The target is the TusC component (DsrF/TusC family) of the sulfur relay (sulfurtransferase) complex from Gammaproteobacteria.

Target sequence: MSTLIYLSSSPYSSTTIKEALDLALVFGTFGQDIRLAVTGEALALLIDNQTPNARQGKHLHKLLDGLEFYDIEQIYIKQDEIPAATSLWSGVTALDSEEWLNMLNQHQYIYRF

Starting binder sequence: SAEEARQREIRRLVRLIASISLAYYARFKERFGDGGTEEQMEELRRMAREEYLPDYERLMRLMQ

Predicted structure:
């Protein structure tokens, strides 16, 4: 039984993305099949920027590192949203349009953020 | 109301469990840096799960 955490809002305009990552961490810690889909403004979360806002960006990257420690490694993005000449956080899987829709349809539960 | 209390408790438990989980990750990084073994990682994961299992079970009942 697969659960998808779907992130589309800005990680720096509210606490919504932090709450979503906390929830993902809870499910992943107990070995539930939890996956992340990241699109739109939420892609800022995955940009490997060496100078993020230290107060917010540093905390969110700690949460991402924690997810990896607890084996939450299936993070999906849309291939056509990948910025040119930009480093992305490692471990993401880029999907084309058909693969993206198939991925969404494979999950019984989707939590949108 | 009862629904508002339920939602507050759900959010409290999620934050609590996440903070404990991150504390064990931080402990792992402090002790082993980038050099820990899979066995050492799994030991810390197990300790985290054991610490908050009752809270996790309560959370699952609340979320159905």
């Amino acid at each position: 039984m697969s659960t998808l955490i779907y992130l589309s809002s800005s990680p720096y305009s509210s606490t919504t993305i932090k709450e979503a990552l906390d929830l993902a961490l809870v499910f992943g810690t107990f070995g539930q099949d939890i996956r992340l889909a990241v699109t739109g403004e939420a892609l800022a979360l995955l940009i490997d920027n060496q100078t993020p806002n230290a107060r917010q960006g540093k905390h969110l990257h700690k949460l991402l590192d924690g997810l990896e420690f607890y084996d939450i490694e299936q993070i999906y993005i849309k291939q056509d949203e990948i910025p040119a000449a930009t480093s992305l956080w490692s471990g993401v899987t880029a999907l084309d349009s058909e693969e993206w829709l198939n991925m969404l349809n494979q999950h019984q539960y989707i939590y949108r953020f | 109301s009862a629904e508002e209390a339920r939602q507050r408790e759900i959010r409290r438990l999620v934050r609590l469990i996440a903070s404990i989980s991150l504390a064990y990750y931080a402990r792992f990084k402090e002790r082993f840096g980038d050099g820990g073994t899979e066995e050492q990682m799994e030991e810390l994961r197990r300790m985290a799960r054991e610490e908050y299992l009752p809270d996790y079970e309560r959370l699952m009942r609340l979320m159905q």

Every structure and binding outcome described here comes from computational prediction, not from measurement.

Step 1. Does phenylalanine in place of Tyr25, in the binder's first helix, make it bind the target better?

Prediction: No, binding stays about the same. Either ring lies against the target's Asp65, Gly66 and Phe69, which suggests that the tyrosine hydroxyl adds little. The starting design remains the running best.

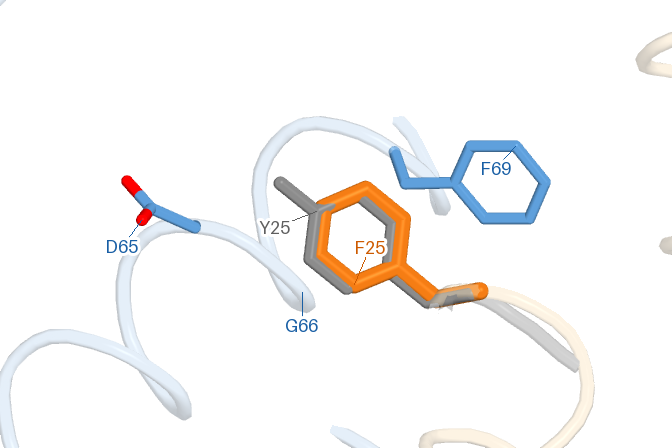
Phenylalanine (orange) in place of the binder's Tyr25 (gray), with the target's Asp65, Gly66 and Phe69 in blue. Throughout, dashed lines are the polar contacts of just the one model drawn; some don't hold up in repeat predictions, and the text doesn't count them.

Step 2. What is the effect on binding of methionine in place of Arg15, in the binder's first helix?

Prediction: Neutral. Both side chains only graze the target's Asp22, so the arginine's positive charge seems to gain little from that acid. Elsewhere, binder Met63 meets target Phe27 without evident benefit. The edit is not kept.

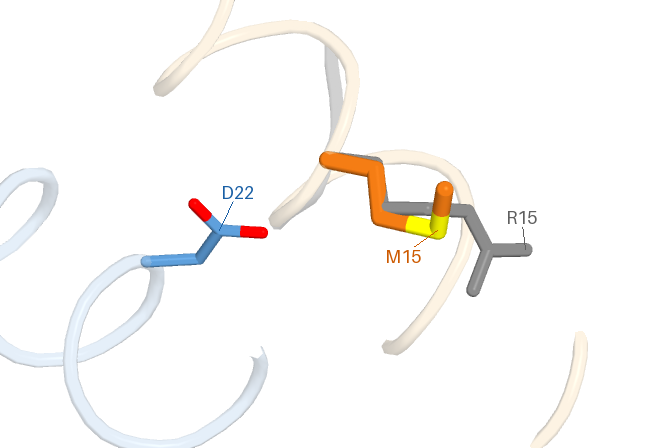
Methionine in place of the binder's Arg15, with the target's Asp22.

Step 3. Does phenylalanine in place of Arg49, in the binder's second helix, hurt or help binding?

Prediction: It hurts. Arginine rests against the target's Thr29 and Phe30, whereas phenylalanine reaches only Phe30. Binder Tyr56 also loses its hydrogen bond to target Gln32. The long, flexible side chain probably fits this surface better than a rigid ring, and Arg49 stays.

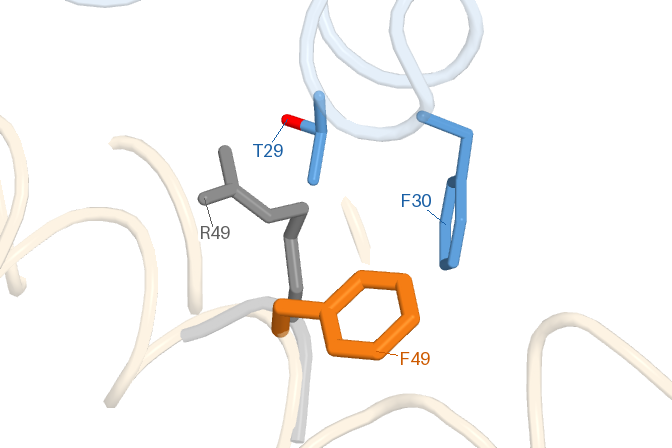
Phenylalanine in place of the binder's Arg49, with the target's Thr29 and Phe30.

Step 4. Does phenylalanine in place of Met60, in the binder's second helix, improve or worsen binding?

Prediction: Neither; it looks neutral. Methionine brushes the target's Phe27 and Gln32, and phenylalanine finds no lasting contact. There is apparently little to lose here, and the running best is unchanged.

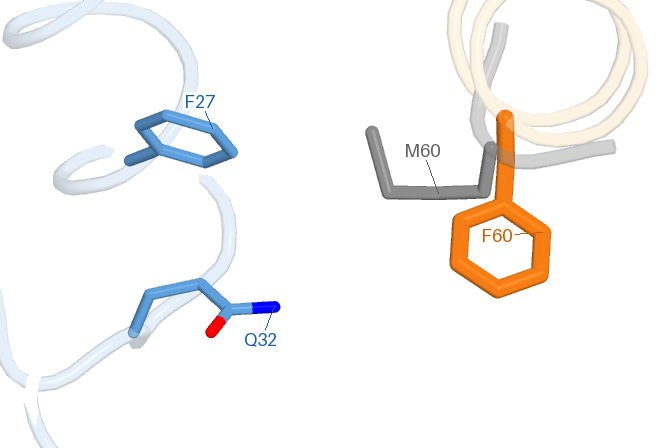
Phenylalanine in place of the binder's Met60, with the target's Phe27 and Gln32.

Step 5. Does isoleucine in place of Ala18, in the binder's first helix, leave binding unchanged?

Prediction: No, binding drops sharply. Alanine's methyl group sits against the target's Asp22. With isoleucine the binder cannot be placed reliably, so its new contacts are unknown. A likely reason is that a bulky side chain has no room where the helices meet. Ala18 stays.

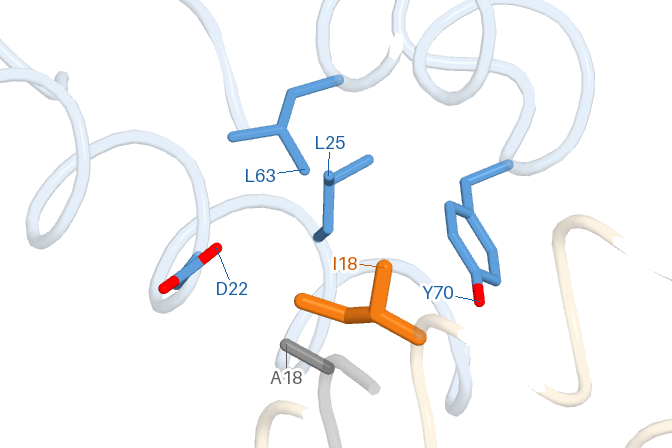
Isoleucine in place of the binder's Ala18, with the target's Asp22, Leu25, Leu63 and Tyr70.

Step 6. How does isoleucine in place of Val14, in the binder's first helix, affect affinity?

Prediction: There is no discernible effect. Valine contacts the target's Asp22 and Leu23, and isoleucine keeps both while extending to Val26. The extra carbon fits but brings no evident advantage, so the edit is set aside.

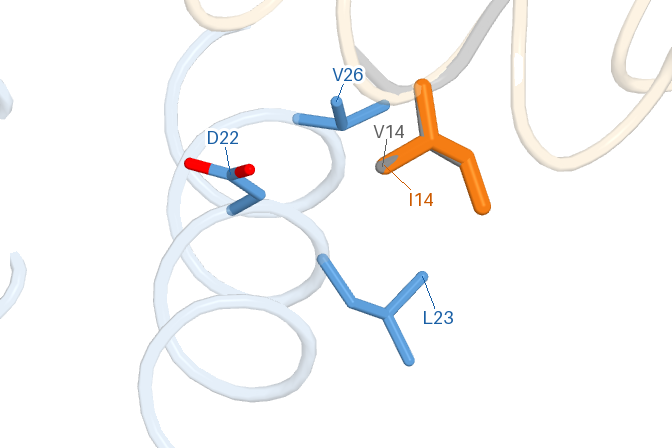
Isoleucine in place of the binder's Val14, with the target's Asp22, Leu23 and Val26.

Step 7. Does aspartate in place of Arg45, in the binder's second helix, make it bind better?

Prediction: No, it binds worse. Arginine lies along the target's Phe69 and Tyr70, hydrogen-bonds to the Phe69 backbone and forms a salt bridge with Asp71. The aspartate variant gives no trustworthy arrangement of the complex. A short acid presumably cannot replace those interactions and may repel Asp71. Arg45 stays.

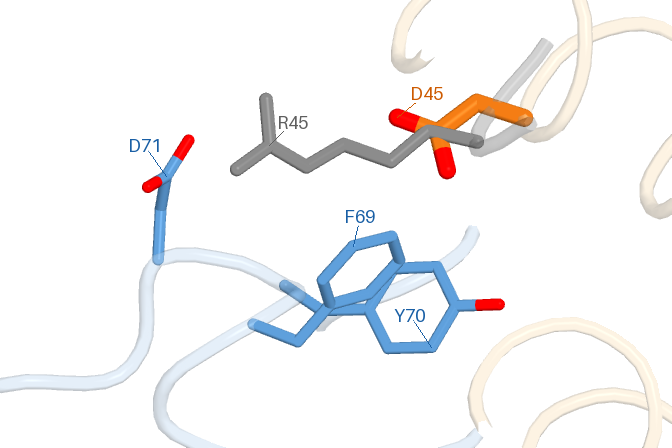
Aspartate in place of the binder's Arg45, with the target's Phe69, Tyr70 and Asp71.

Step 8. What does phenylalanine in place of Met41, in the binder's second helix, do for binding?

Prediction: Negative. Both residues touch the target's Phe69, so the contacts alone do not explain the decline. A stiff ring may crowd Phe69, which already has the binder's Tyr25, Phe28 and Arg45 around it. The edit is dropped.

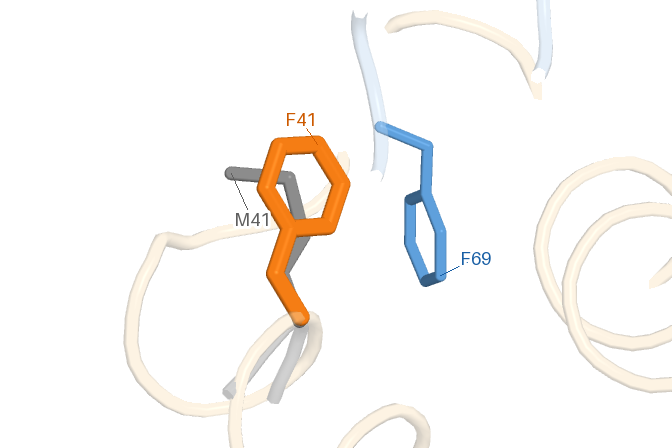
Phenylalanine in place of the binder's Met41, with the target's Phe69.

Step 9. Does alanine in place of the binder's Met41, at the same site, hurt or help binding?

Prediction: It helps. Alanine still touches the target's Phe69, as methionine does. Since phenylalanine fares worse and alanine better, less bulk here plausibly lets Phe69 settle more comfortably among the neighboring binder residues. Ala41 is carried forward in the new running best.

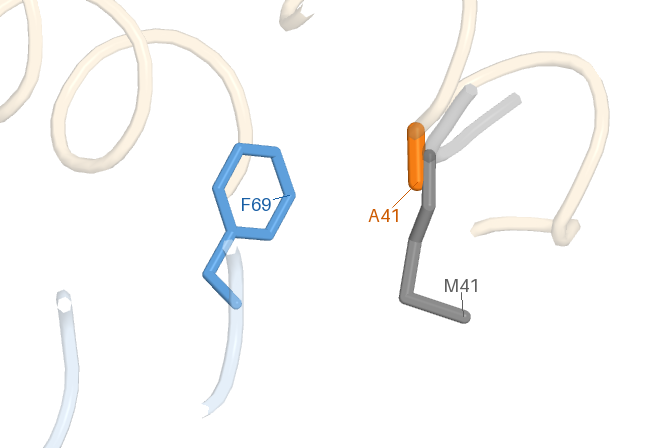
Alanine in place of the binder's Met41, with the target's Phe69.

Step 10. Does tryptophan in place of Ser21, in the binder's first helix, improve or worsen binding?

Prediction: It worsens it greatly. In the running best, Ser21 nestles against the target's Tyr70 and hydrogen-bonds to it through the binder's backbone. With tryptophan no dependable binding position emerges, probably because the broad, rigid double ring cannot fit this central site. Ser21 stays.

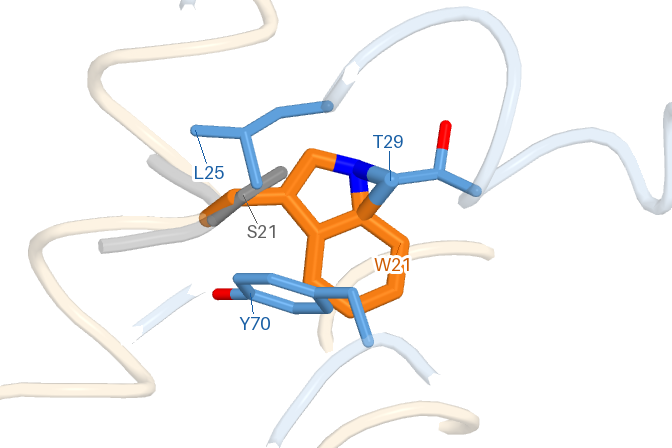
Tryptophan in place of the binder's Ser21, with the target's Leu25, Thr29 and Tyr70.

Step 11. Does arginine in place of Tyr24, in the binder's first helix, leave binding unchanged?

Prediction: No, binding goes up. Both residues only skim the target's Tyr70, so direct contact does not account for the gain. Elsewhere, binder Ser21 gains a hydrogen bond to target Thr29, while binder Tyr52 loses its own bond to Thr29 and its close fit against Thr29 and Phe30. The benefit may come from this rearrangement. Arg24 joins Ala41 in the running best.

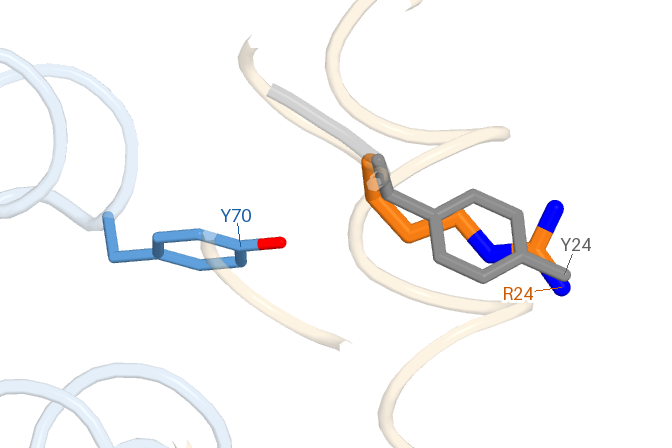
Arginine in place of the binder's Tyr24, with the target's Tyr70.

Step 12. What effect does alanine in place of Tyr52, in the binder's second helix, have on affinity?

Prediction: Affinity increases. The tyrosine now makes only glancing contact with the target's Phe30, whereas alanine sits against that ring. Binder Ala48 also comes into contact with target Tyr70, suggesting that removing bulk lets the second helix draw closer. Ala52 is added to the running best.

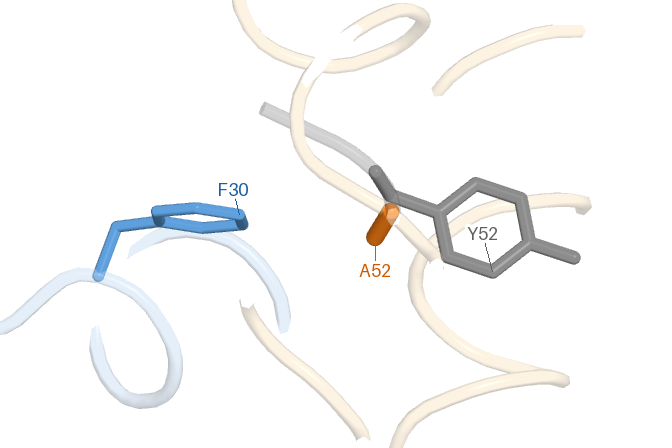
Alanine in place of the binder's Tyr52, with the target's Phe30.

Step 13. Does leucine in place of Tyr56, in the binder's second helix, make it bind better?

Prediction: No, binding stays about the same. Tyrosine contacts the target's Val26 and Phe30 and hydrogen-bonds to Gln32. Leucine keeps only Phe30, and binder Met63 parts from target Tyr111. That these losses cost so little suggests that nonpolar cover for Phe30 may be enough here. The edit is not kept.

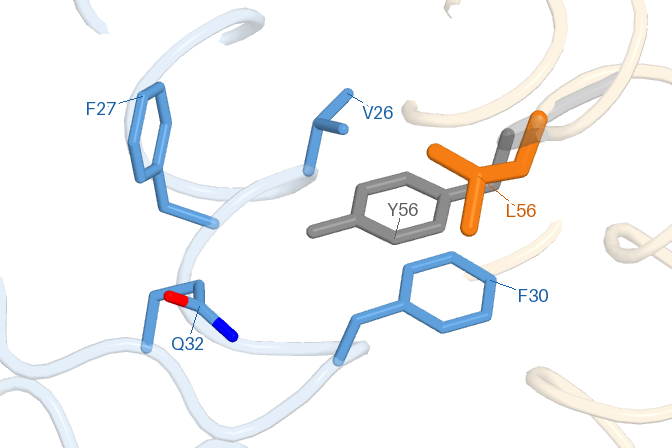
Leucine in place of the binder's Tyr56, with the target's Val26, Phe27, Phe30 and Gln32.

Step 14. In brief, what is the effect on binding of tryptophan in place of Ala18, in the binder's first helix?

Prediction: Strongly negative. Alanine now fits against the target's Asp22 and Leu25. Tryptophan keeps both, hydrogen-bonds to Asp22 and reaches target His59 and Leu63. However, binder Leu22 loses touch with target Leu63, and binder Met63 with target Tyr111. As with isoleucine, bulk here probably disturbs the wider fit, outweighing the added contacts. Ala18 stays.

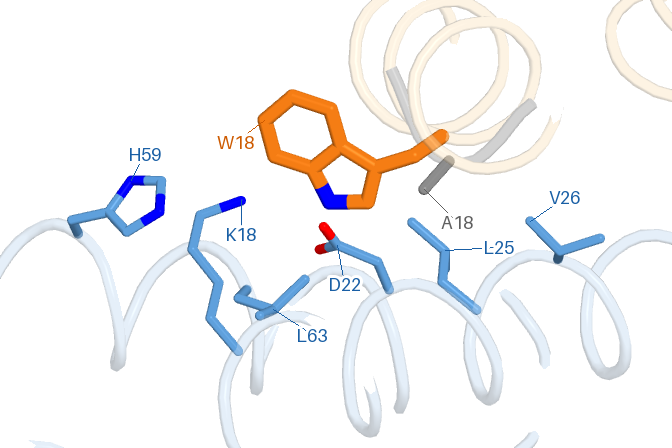
Tryptophan in place of the binder's Ala18, with target residues including Asp22, Leu25, His59 and Leu63.

Step 15. Does methionine in place of Ser21, in the binder's first helix, hurt or help binding?

Prediction: Neither. Methionine gives up serine's hydrogen bond to the target's Thr29 but lies against Thr29 and Phe30, keeping the Leu25 and Tyr70 contacts and the backbone bond to Tyr70. Binder Arg45 regains its salt bridge with target Asp71, and binder Met63 meets target Phe27. Unlike tryptophan, a flexible chain seems to find room, with gains offsetting the lost bond. The running best keeps serine.

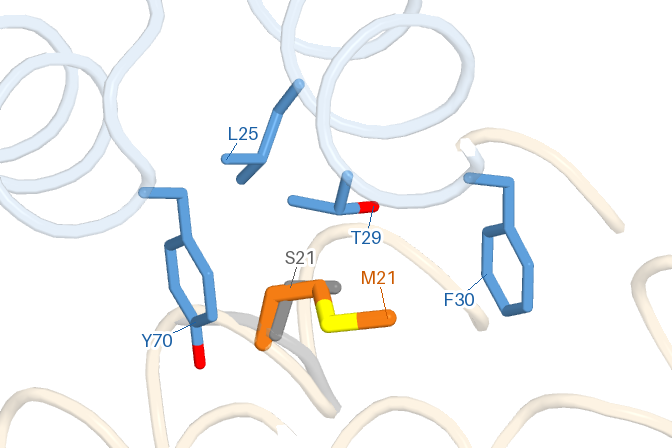
Methionine in place of the binder's Ser21, with the target's Leu25, Thr29, Phe30 and Tyr70.

Step 16. Does leucine in place of Ile17, in the binder's first helix, improve or worsen binding?

Prediction: Neither; it appears neutral. Both isomers offer a nonpolar surface to the target's Val26, so the branching seems unimportant. Binder Met63 again picks up target Phe27 with no clear benefit. The edit is set aside.

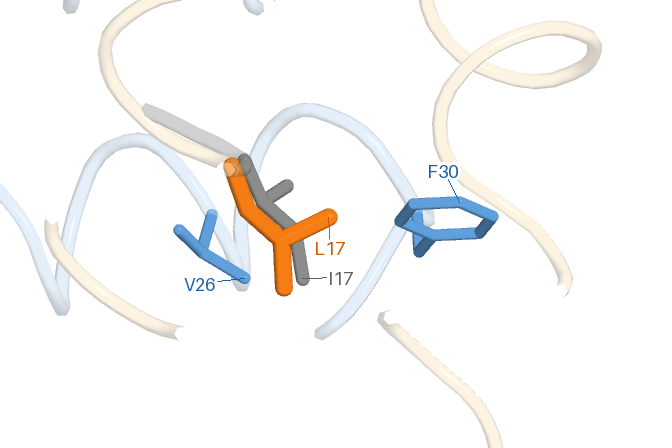
Leucine in place of the binder's Ile17, with the target's Val26 and Phe30.

Step 17. Does tyrosine in place of Phe28, in the binder's first helix, leave binding unchanged?

Prediction: Yes, essentially unchanged. Either ring leans on the target's Phe69, and the added hydroxyl makes no hydrogen bond to the target. Phe28 stays.

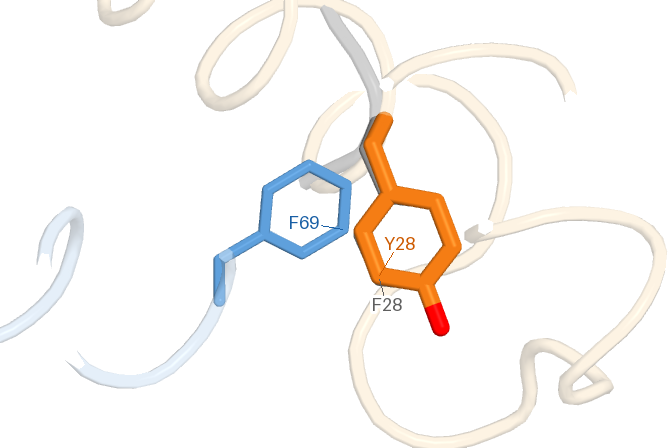
Tyrosine in place of the binder's Phe28, with the target's Phe69.

The best design overall comes from step 12 and carries arginine in place of Tyr24, alanine in place of Met41 and alanine in place of Tyr52. It is predicted to bind far better than the starting design.

Final binder sequence: SAEEARQREIRRLVRLIASISLARYARFKERFGDGGTEEQAEELRRMAREEALPDYERLMRLMQ

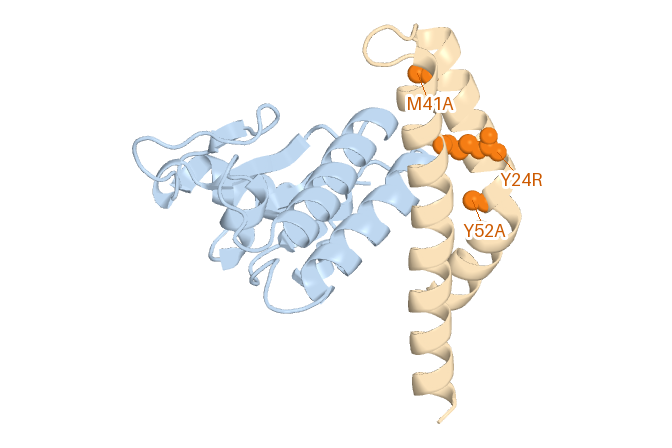
The final complex, with the target in pale blue, the binder in pale orange and the side chains that differ from the start as orange spheres.

Against this target, the predictions favor two helices lying close over a largely nonpolar surface formed by the target's Leu25, Val26, Phe30, Leu63, Phe69 and Tyr70. On the binder's first helix, they favor alanine at 18, flanked by aliphatic side chains at 14, 17 and 22. Position 21 accepts either serine or flexible methionine, and either phenylalanine or tyrosine serves at 25 and 28, beside target Phe69. Arginine is preferred to tyrosine at 24, for reasons the direct contacts leave unclear.

On the binder's second helix, the predictions favor alanine at 41 and 52, facing the target's Phe69 and Phe30. They also favor keeping arginine at 45, beside target Phe69, Tyr70 and Asp71, and at 49, across target Thr29 and Phe30. Tyrosine and leucine do about equally well at 56. The choices they disfavor are an acid at 45, phenylalanine at 41 or 49 and, above all, tryptophan at 21 or a bulky side chain at 18.